Q: How does an antibody grip a site made mostly of loops, where aromatic rings sit among charged side chains and backbone groups that need hydrogen-bond partners? That is the problem posed by this proteinase inhibitor from Ranunculales.

The target sequence is: MGYPPCKSIGCDITKASWPELVGKPGAQAKATIEREAPGVRAIIILKTDPYIQDFCCNRVWVFVNPDSRKTVAWAPKIG

The starting antibody Fv is: VH: QVQLVQSGAEVKKPGASVKVSCKAFGYDFDPYSIHWVRQAPGQGLEWVGWIQPHPGATNYAQKFQGRVTMTRDTSISTAYMELSRLRSDDTAVYYCARRDFASPYLDIWGQGTMVTVSS VL: DIQMTQSPSSVSASVGDRVTIACRASESIGSKLNWYQQRPGKAPQLLIYAASNLHSGVPSRFSGSGSGTDFTLTINSLQPEDFATYYCQQLKKTPYTFGGGTKLEIK

This is the structural model for those sequences.
Amino acid sequence: MGYPPCKSIGCDITKASWPELVGKPGAQAKATIEREAPGVRAIIILKTDPYIQDFCCNRVWVFVNPDSRKTVAWAPKIG
Amino acid sequence: QVQLVQSGAEVKKPGASVKVSCKAFGYDFDPYSIHWVRQAPGQGLEWVGWIQPHPGATNYAQKFQGRVTMTRDTSISTAYMELSRLRSDDTAVYYCARRDFASPYLDIWGQGTMVTVSS
Amino acid sequence: DIQMTQSPSSVSASVGDRVTIACRASESIGSKLNWYQQRPGKAPQLLIYAASNLHSGVPSRFSGSGSGTDFTLTINSLQPEDFATYYCQQLKKTPYTFGGGTKLEIK
């Protein structure tokens, strides 16, 4: 359950957005993001849940629809 | 063109309520929070609160708790701020501004709505 | 609540000058600080986020620095369009408070 501490600066970012993952299963999207961006952790959250607005350059929120497949609702991106 | 367009100026008497609208154009409304910020004449900026259009969650500065209600209608990409029991020190320009869910800043601001409270 | 103290409240400067504006938080906010520019009669516009990152389209003569409680905005080689009021804002925790503003006036 542990993720690395939030980093506000100092990340080496080569890819910051994954619009191609919209509609994919959330678990697949998480795996893809973490493979393509080493050091980044993707966190799955229902789009129907409130979320904490902070900024982490080593994190990607993966907002998923509340359906049974948990498909990605919005383009994942670092923050 | 990404923009936020606010309703027109309002003149109110003390004790009344005002409801300001903020309509979004050119982007997907749902994943962005809308923040409300006010500015009394000649004064600085004061944060009022935010609404997350999906799921409709809100957070208000304690000073406004009990007097402010933020709502939205996602079918017309519009956020609302209602302030009740108005008093003269509520006279201000009220701005809406959006915040990307992944970014720590208010990147697009509405033009502002002047609310004047006078007897 | 986190209080944001901005100094100076106003500054008079000439085109070509270098100006530094300070912002202090009442507790550590890490790097969760933004700078906004507001021209008379207009909405604020984002300049800098997360203490030091220039927003898209902001000229490189603007820079931000600091972390924890002490932050600065620096404008190198002032231009006529830079005469405005500047605000810092913390985004560590609600209410997301602003500094009192710094009015930059032409000398």

A: It has to cover the rings while satisfying the polar groups. Every structure and binding change here is a computational prediction, not an observation. H: and L: mark the binder's heavy and light chains, target residues have no prefix, and numbering runs sequentially along each chain.

Q: The first round combines H:Q52->V, H:D100->Y and H:A102->Y. What happens?

A: H:Q52 lies against Y51 and hydrogen-bonds to its backbone, H:D100 forms a salt bridge with K77, and H:A102 touches that lysine. Computed binding goes down sharply. No reliable pose emerges; lost polar bonds or added bulk could be responsible.

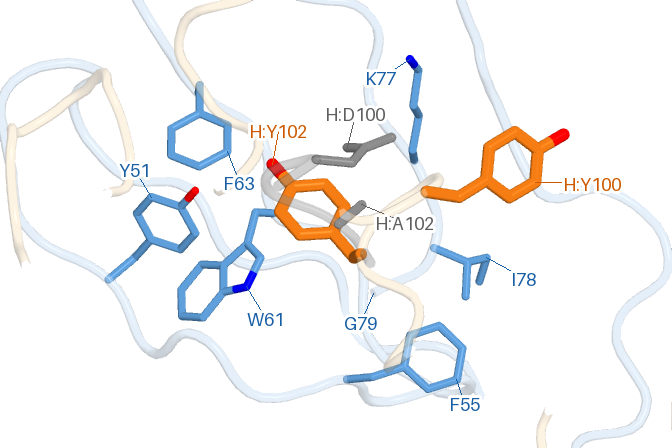
H:A102->Y and H:D100->Y near F63 and K77, with old side chains gray, new ones orange and target residues blue. Only one of the repeated predictions is pictured each time, with dashes for its possible hydrogen bonds; the description keeps to bonds found in a majority of the models.

Q: What about H:D100->E, H:F101->Y and H:A102->S?

A: In CDR-H3, H:F101 sits against the aromatic patch of Y51, W61, F63 and W74, while its two neighbors contact K77. Computed binding goes down. Both neighbors keep K77, but the tyrosine retains only W74 of that patch, adding K77 and a hydrogen bond to the A75 backbone. Poorer aromatic packing may contribute.

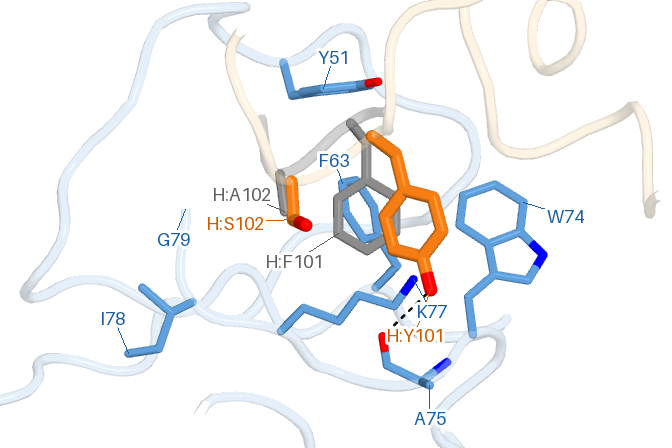
H:F101->Y and H:A102->S with W74, A75 and K77.

Q: And H:R99->H alone?

A: H:R99 rests against Q53 and hydrogen-bonds to its backbone. With histidine, computed binding goes far down. The pose is uncertain, but a shorter, mostly neutral side chain probably cannot match arginine's reach.

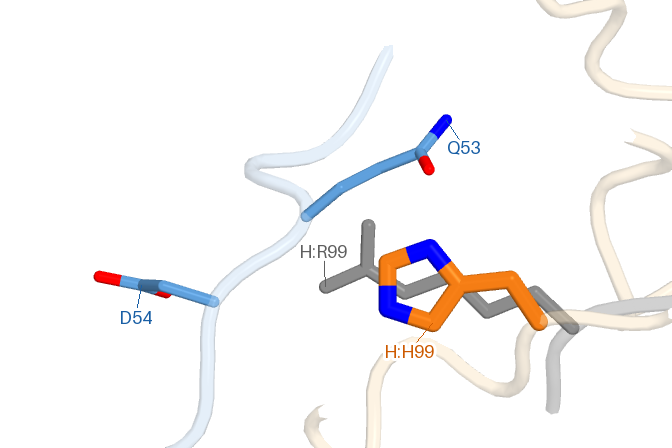
H:R99->H beside Q53 and D54.

Q: How do H:S33->G, H:R99->Y and H:S103->T fare?

A: H:S33 and H:R99 both hydrogen-bond to Q53, and H:S103 grazes F55. Computed binding goes down steeply, leaving no dependable pose. Disrupted bonding around Q53 is a plausible cause.

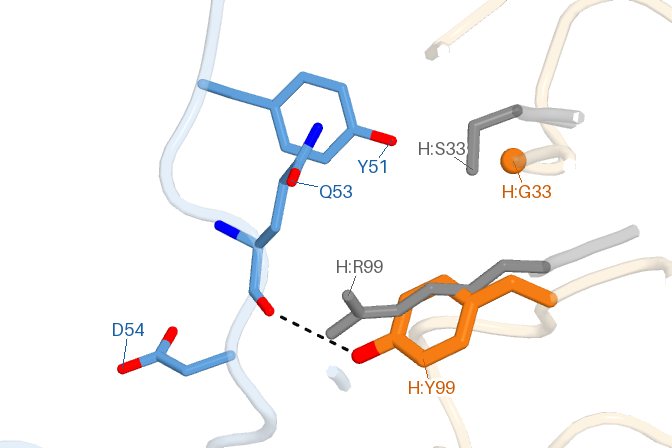
H:R99->Y and H:S33->G with Y51, Q53 and D54.

Q: What comes of H:S33->N, H:D100->G and H:S103->L?

A: The old residues supply a hydrogen bond to Q53, the K77 salt bridge and a light touch on F55. Again computed binding goes down a long way. Without a trustworthy pose, the three effects cannot be separated.

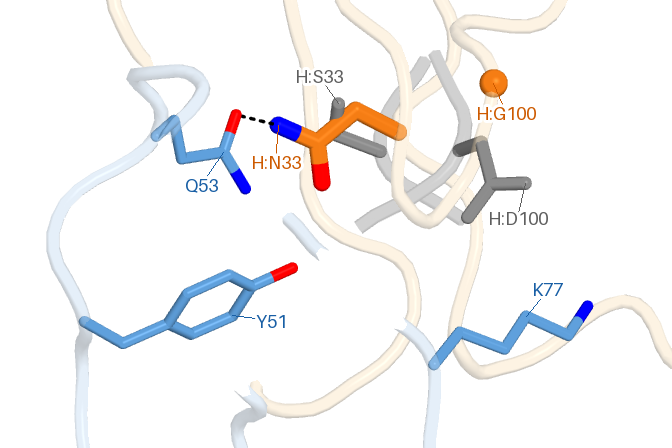
H:S33->N and H:D100->G with Y51, Q53 and K77.

Q: What does H:F101->R do?

A: It replaces the ring that meets the aromatic patch, and computed binding goes down heavily. No pose is convincing. Burying a charge among rings, close to the positive K77, is probably costly.

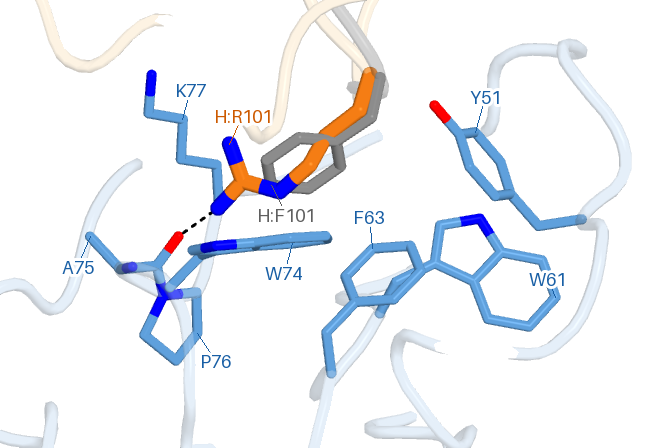
H:F101->R among Y51, W61, F63, W74 and K77.

Q: And H:S103->A?

A: The serine only brushes F55, and computed binding stays about level. Alanine brushes Q53 instead, suggesting that the hydroxyl contributes little. The swap is not kept.

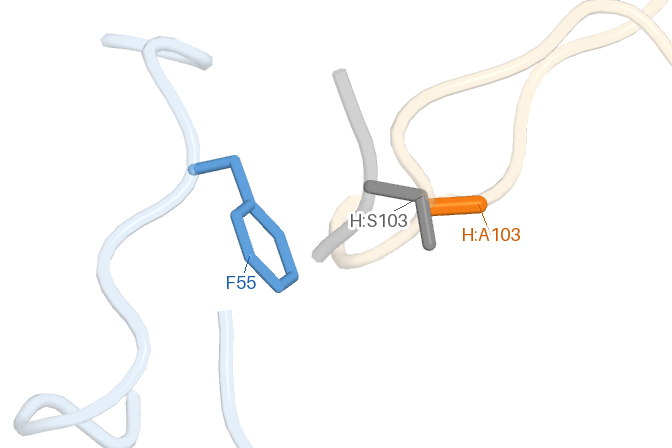
H:S103->A next to F55.

Q: On the light chain, what about L:K32->N?

A: This CDR-L1 lysine makes glancing contact with S8 and D54. Computed binding is essentially unchanged. Asparagine has no lasting target contact, so there seems to be little to lose in this pose. The starting Fv remains the best design so far.

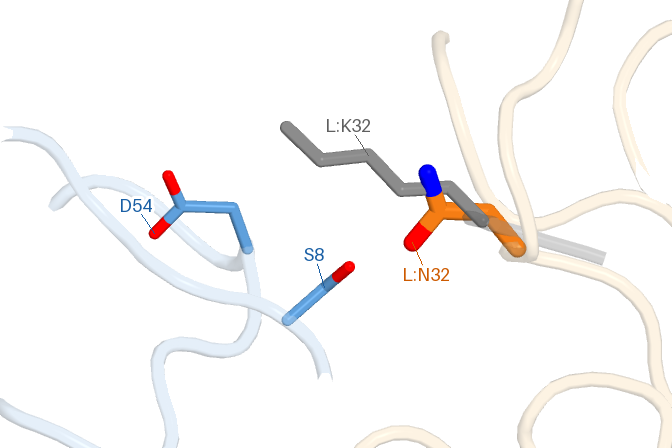
L:K32->N near S8 and D54.

Q: How does H:P55->Y turn out?

A: This CDR-H2 proline nestles against T48, D49 and P50. Computed binding goes down sharply. The variant has no reliable pose, and tyrosine may simply be too large for the space beside that loop.

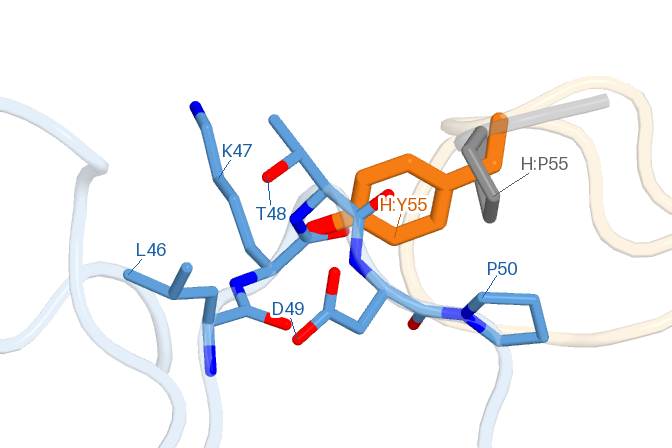
H:P55->Y laid onto the earlier design's pose, beside T48, D49 and P50.

Q: What about H:F29->D, H:S103->T and L:A50->L?

A: Of the old residues, only H:S103 reaches the target, skimming F55. Computed binding goes up, making this the best design so far. L:L50 now packs against F55, while H:D29 and H:T103 make no steady contact. Elsewhere, H:D30 hydrogen-bonds to W74, H:P53 meets W74 and L:K32 meets S8, although H:P55 loses P50. Covering F55 with leucine may help, as may loop rearrangement, but no swap is isolated. All three carry forward.

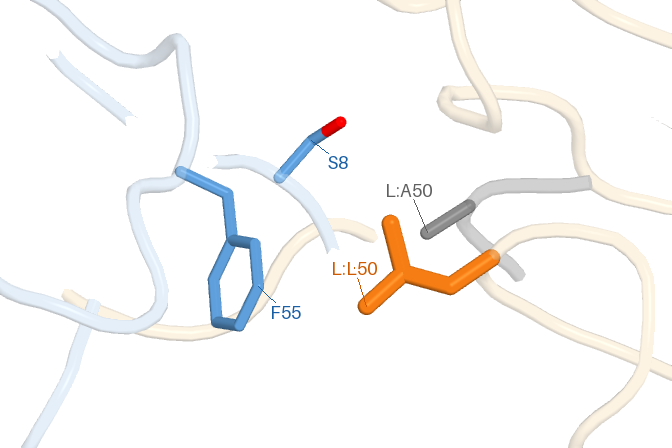
L:A50->L with S8 and F55.

Q: On that design, what does H:S33->F do?

A: The CDR-H1 serine hydrogen-bonds to Q53. With phenylalanine, computed binding goes up, and the swap is kept. The ring lies against Y51 and Q53, and the H:F101 backbone gains a hydrogen bond to Y51. H:Q52 and H:R99 lose their bonds to the target backbone, so the added packing apparently helps outweigh some lost polar contacts.

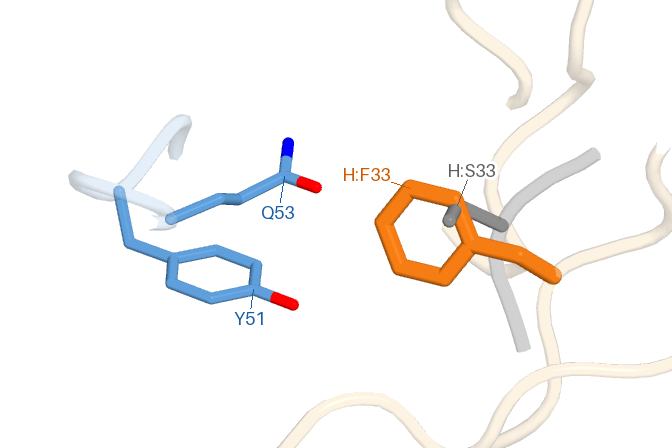
H:S33->F beside Y51 and Q53.

Q: And H:P55->S, H:F101->R and L:S31->Y together?

A: H:P55 now touches T48, H:F101 packs against F63 and W74 besides bonding to Y51, and L:S31 grazes I9. Computed binding goes down. The serine meets P50 and the tyrosine meets I9. The arginine contacts Y51 and F63 and bonds to the A75 backbone, but sits close to K77, so repulsion may be part of the cost.

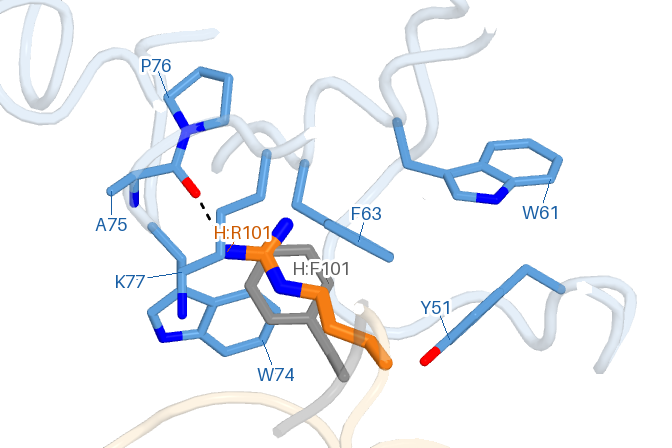
H:F101->R with Y51, F63, A75 and K77.

Q: What happens with L:K32->E?

A: In the best design so far, this lysine lies against D54 and F55 and hydrogen-bonds to the D54 backbone. Computed binding goes far down. Glutamate bonds to the F55 backbone instead. Since neutral asparagine is tolerated in the starting design, the likely trouble is a negative charge near D54, though the lysine also has more contacts to lose now.

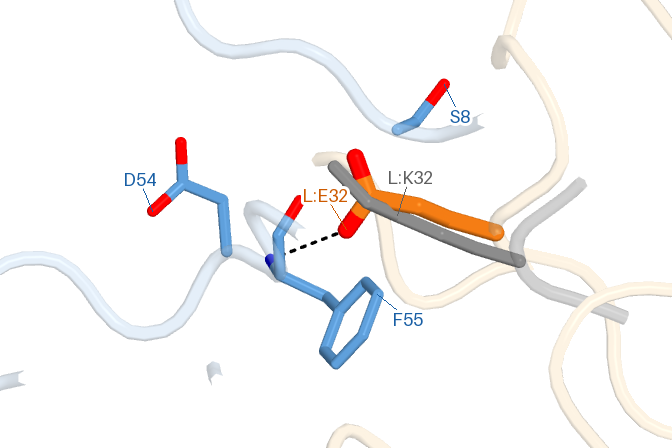
L:K32->E near S8, D54 and F55.

Q: And H:P55->S by itself?

A: The proline rests on T48, and without it computed binding goes down. Serine contacts D49 and P50, while H:D30 trades K47 and W74 for a salt bridge with K77. As tyrosine also fares poorly, proline's compact, rigid ring may be setting the loop's shape.

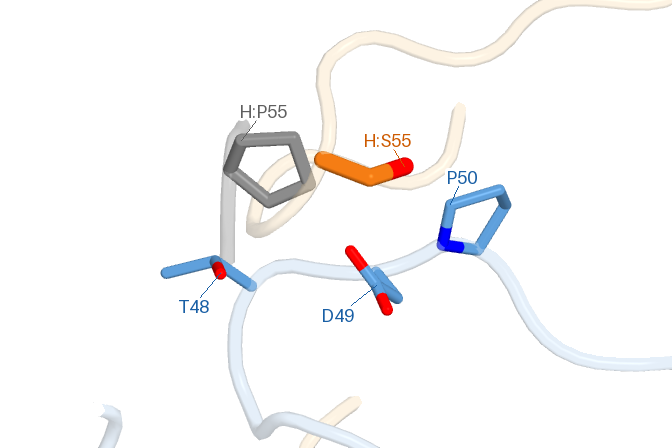
H:P55->S beside T48, D49 and P50.

Q: How about H:F33->S, H:R99->H and H:F101->R?

A: H:F33 covers Y51 and Q53, H:R99 bonds to Q53 and touches F55, and H:F101 holds Y51, F63 and W74. Computed binding goes down steeply, with no credible pose. That fits the earlier single swaps, which favor the existing residue at each position.

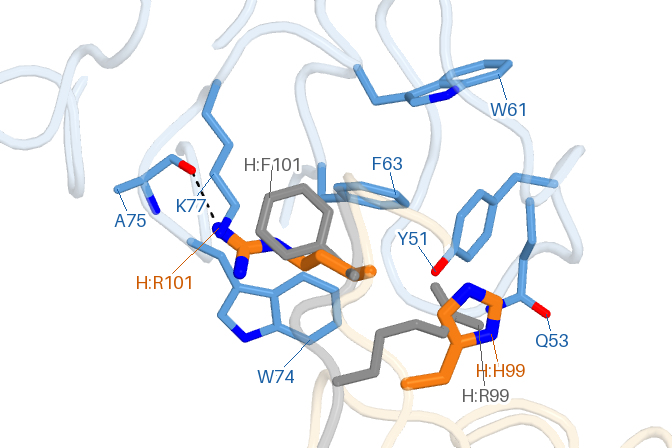
H:F101->R and H:R99->H with Q53, F63, W74 and K77.

Q: What does H:A102->W bring?

A: The alanine sits against K77. Tryptophan sends computed binding far down, and no pose is dependable. The large indole probably finds no room there.

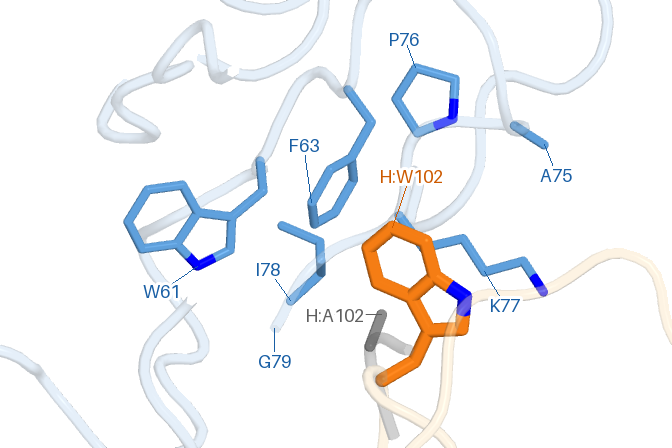
H:A102->W near W61, F63 and K77.

Q: And H:F33->S, H:F101->Y and H:T103->V?

A: H:F33 contacts Y51 and Q53, H:F101 contacts Y51, F63 and W74, and H:T103 skims F55. Computed binding goes down. Serine hardly reaches Q53, and valine makes no steady contact. Tyrosine packs against Y51, F63 and W74 and bonds to the A75 and K77 backbones, so losing the H:F33 ring is a likely contributor.

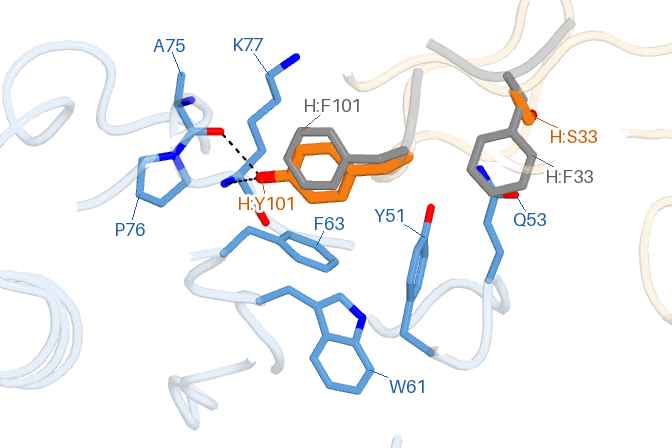
H:F101->Y and H:F33->S with Y51, Q53, A75 and K77.

Q: What about H:P53->M?

A: This CDR-H2 proline lies against W74. Computed binding goes up, and the swap is kept. Methionine has no steady target contact, but the pose shifts: H:P31 reaches F63, H:H35 hydrogen-bonds to Q53, and H:D30 leaves K47 and W74 to pair with K77. The benefit seems indirect, perhaps from a freer loop. The H:D30 switch alone cannot explain it, since it also accompanies H:P55->S.

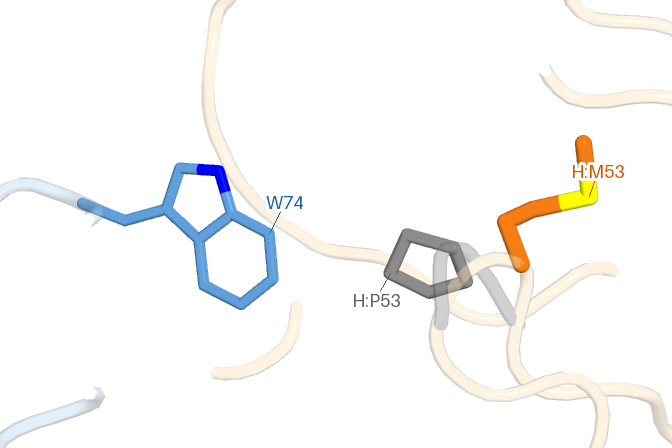
H:P53->M next to W74.

Q: Which design is best overall?

A: The one carrying H:F29->D, H:S33->F, H:P53->M, H:S103->T and L:A50->L. Its computed binding is far above that of the start, and its interface is predicted with confidence.

Its sequence is: VH: QVQLVQSGAEVKKPGASVKVSCKAFGYDDDPYFIHWVRQAPGQGLEWVGWIQMHPGATNYAQKFQGRVTMTRDTSISTAYMELSRLRSDDTAVYYCARRDFATPYLDIWGQGTMVTVSS VL: DIQMTQSPSSVSASVGDRVTIACRASESIGSKLNWYQQRPGKAPQLLIYLASNLHSGVPSRFSGSGSGTDFTLTINSLQPEDFATYYCQQLKKTPYTFGGGTKLEIK

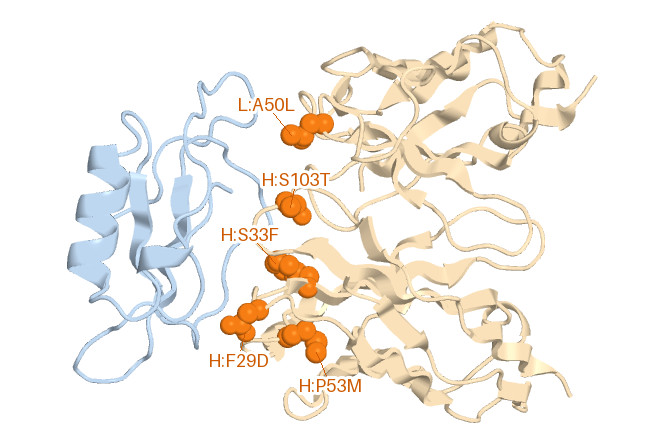
The whole final complex, with the target pale blue, the binder pale orange and side chains that differ from the start as orange spheres.

Q: So what does this target want from a binder?

A: The predictions favor nonpolar cover for its rings: phenylalanine at H:33 against Y51, phenylalanine at H:101 against Y51 and F63, H:P31 against F63 and W74, and H:P104 and L:L50 against F55, though the leucine is never tested alone. They also favor polar partners around Q53, with the long arginine at H:99 reaching the target backbone and H:H35, H:W50 and L:Y96 adding hydrogen bonds.

Compact residues suit the close approaches, with proline at H:55 and alanine at H:102, while H:D30 offers K77 an opposite charge. At H:53, methionine is preferred to proline, apparently for its effect on the pose. The predictions argue against bulky rings at H:55 or H:102, histidine at H:99, a positive charge at H:101 near K77, and a negative charge at L:32 near D54.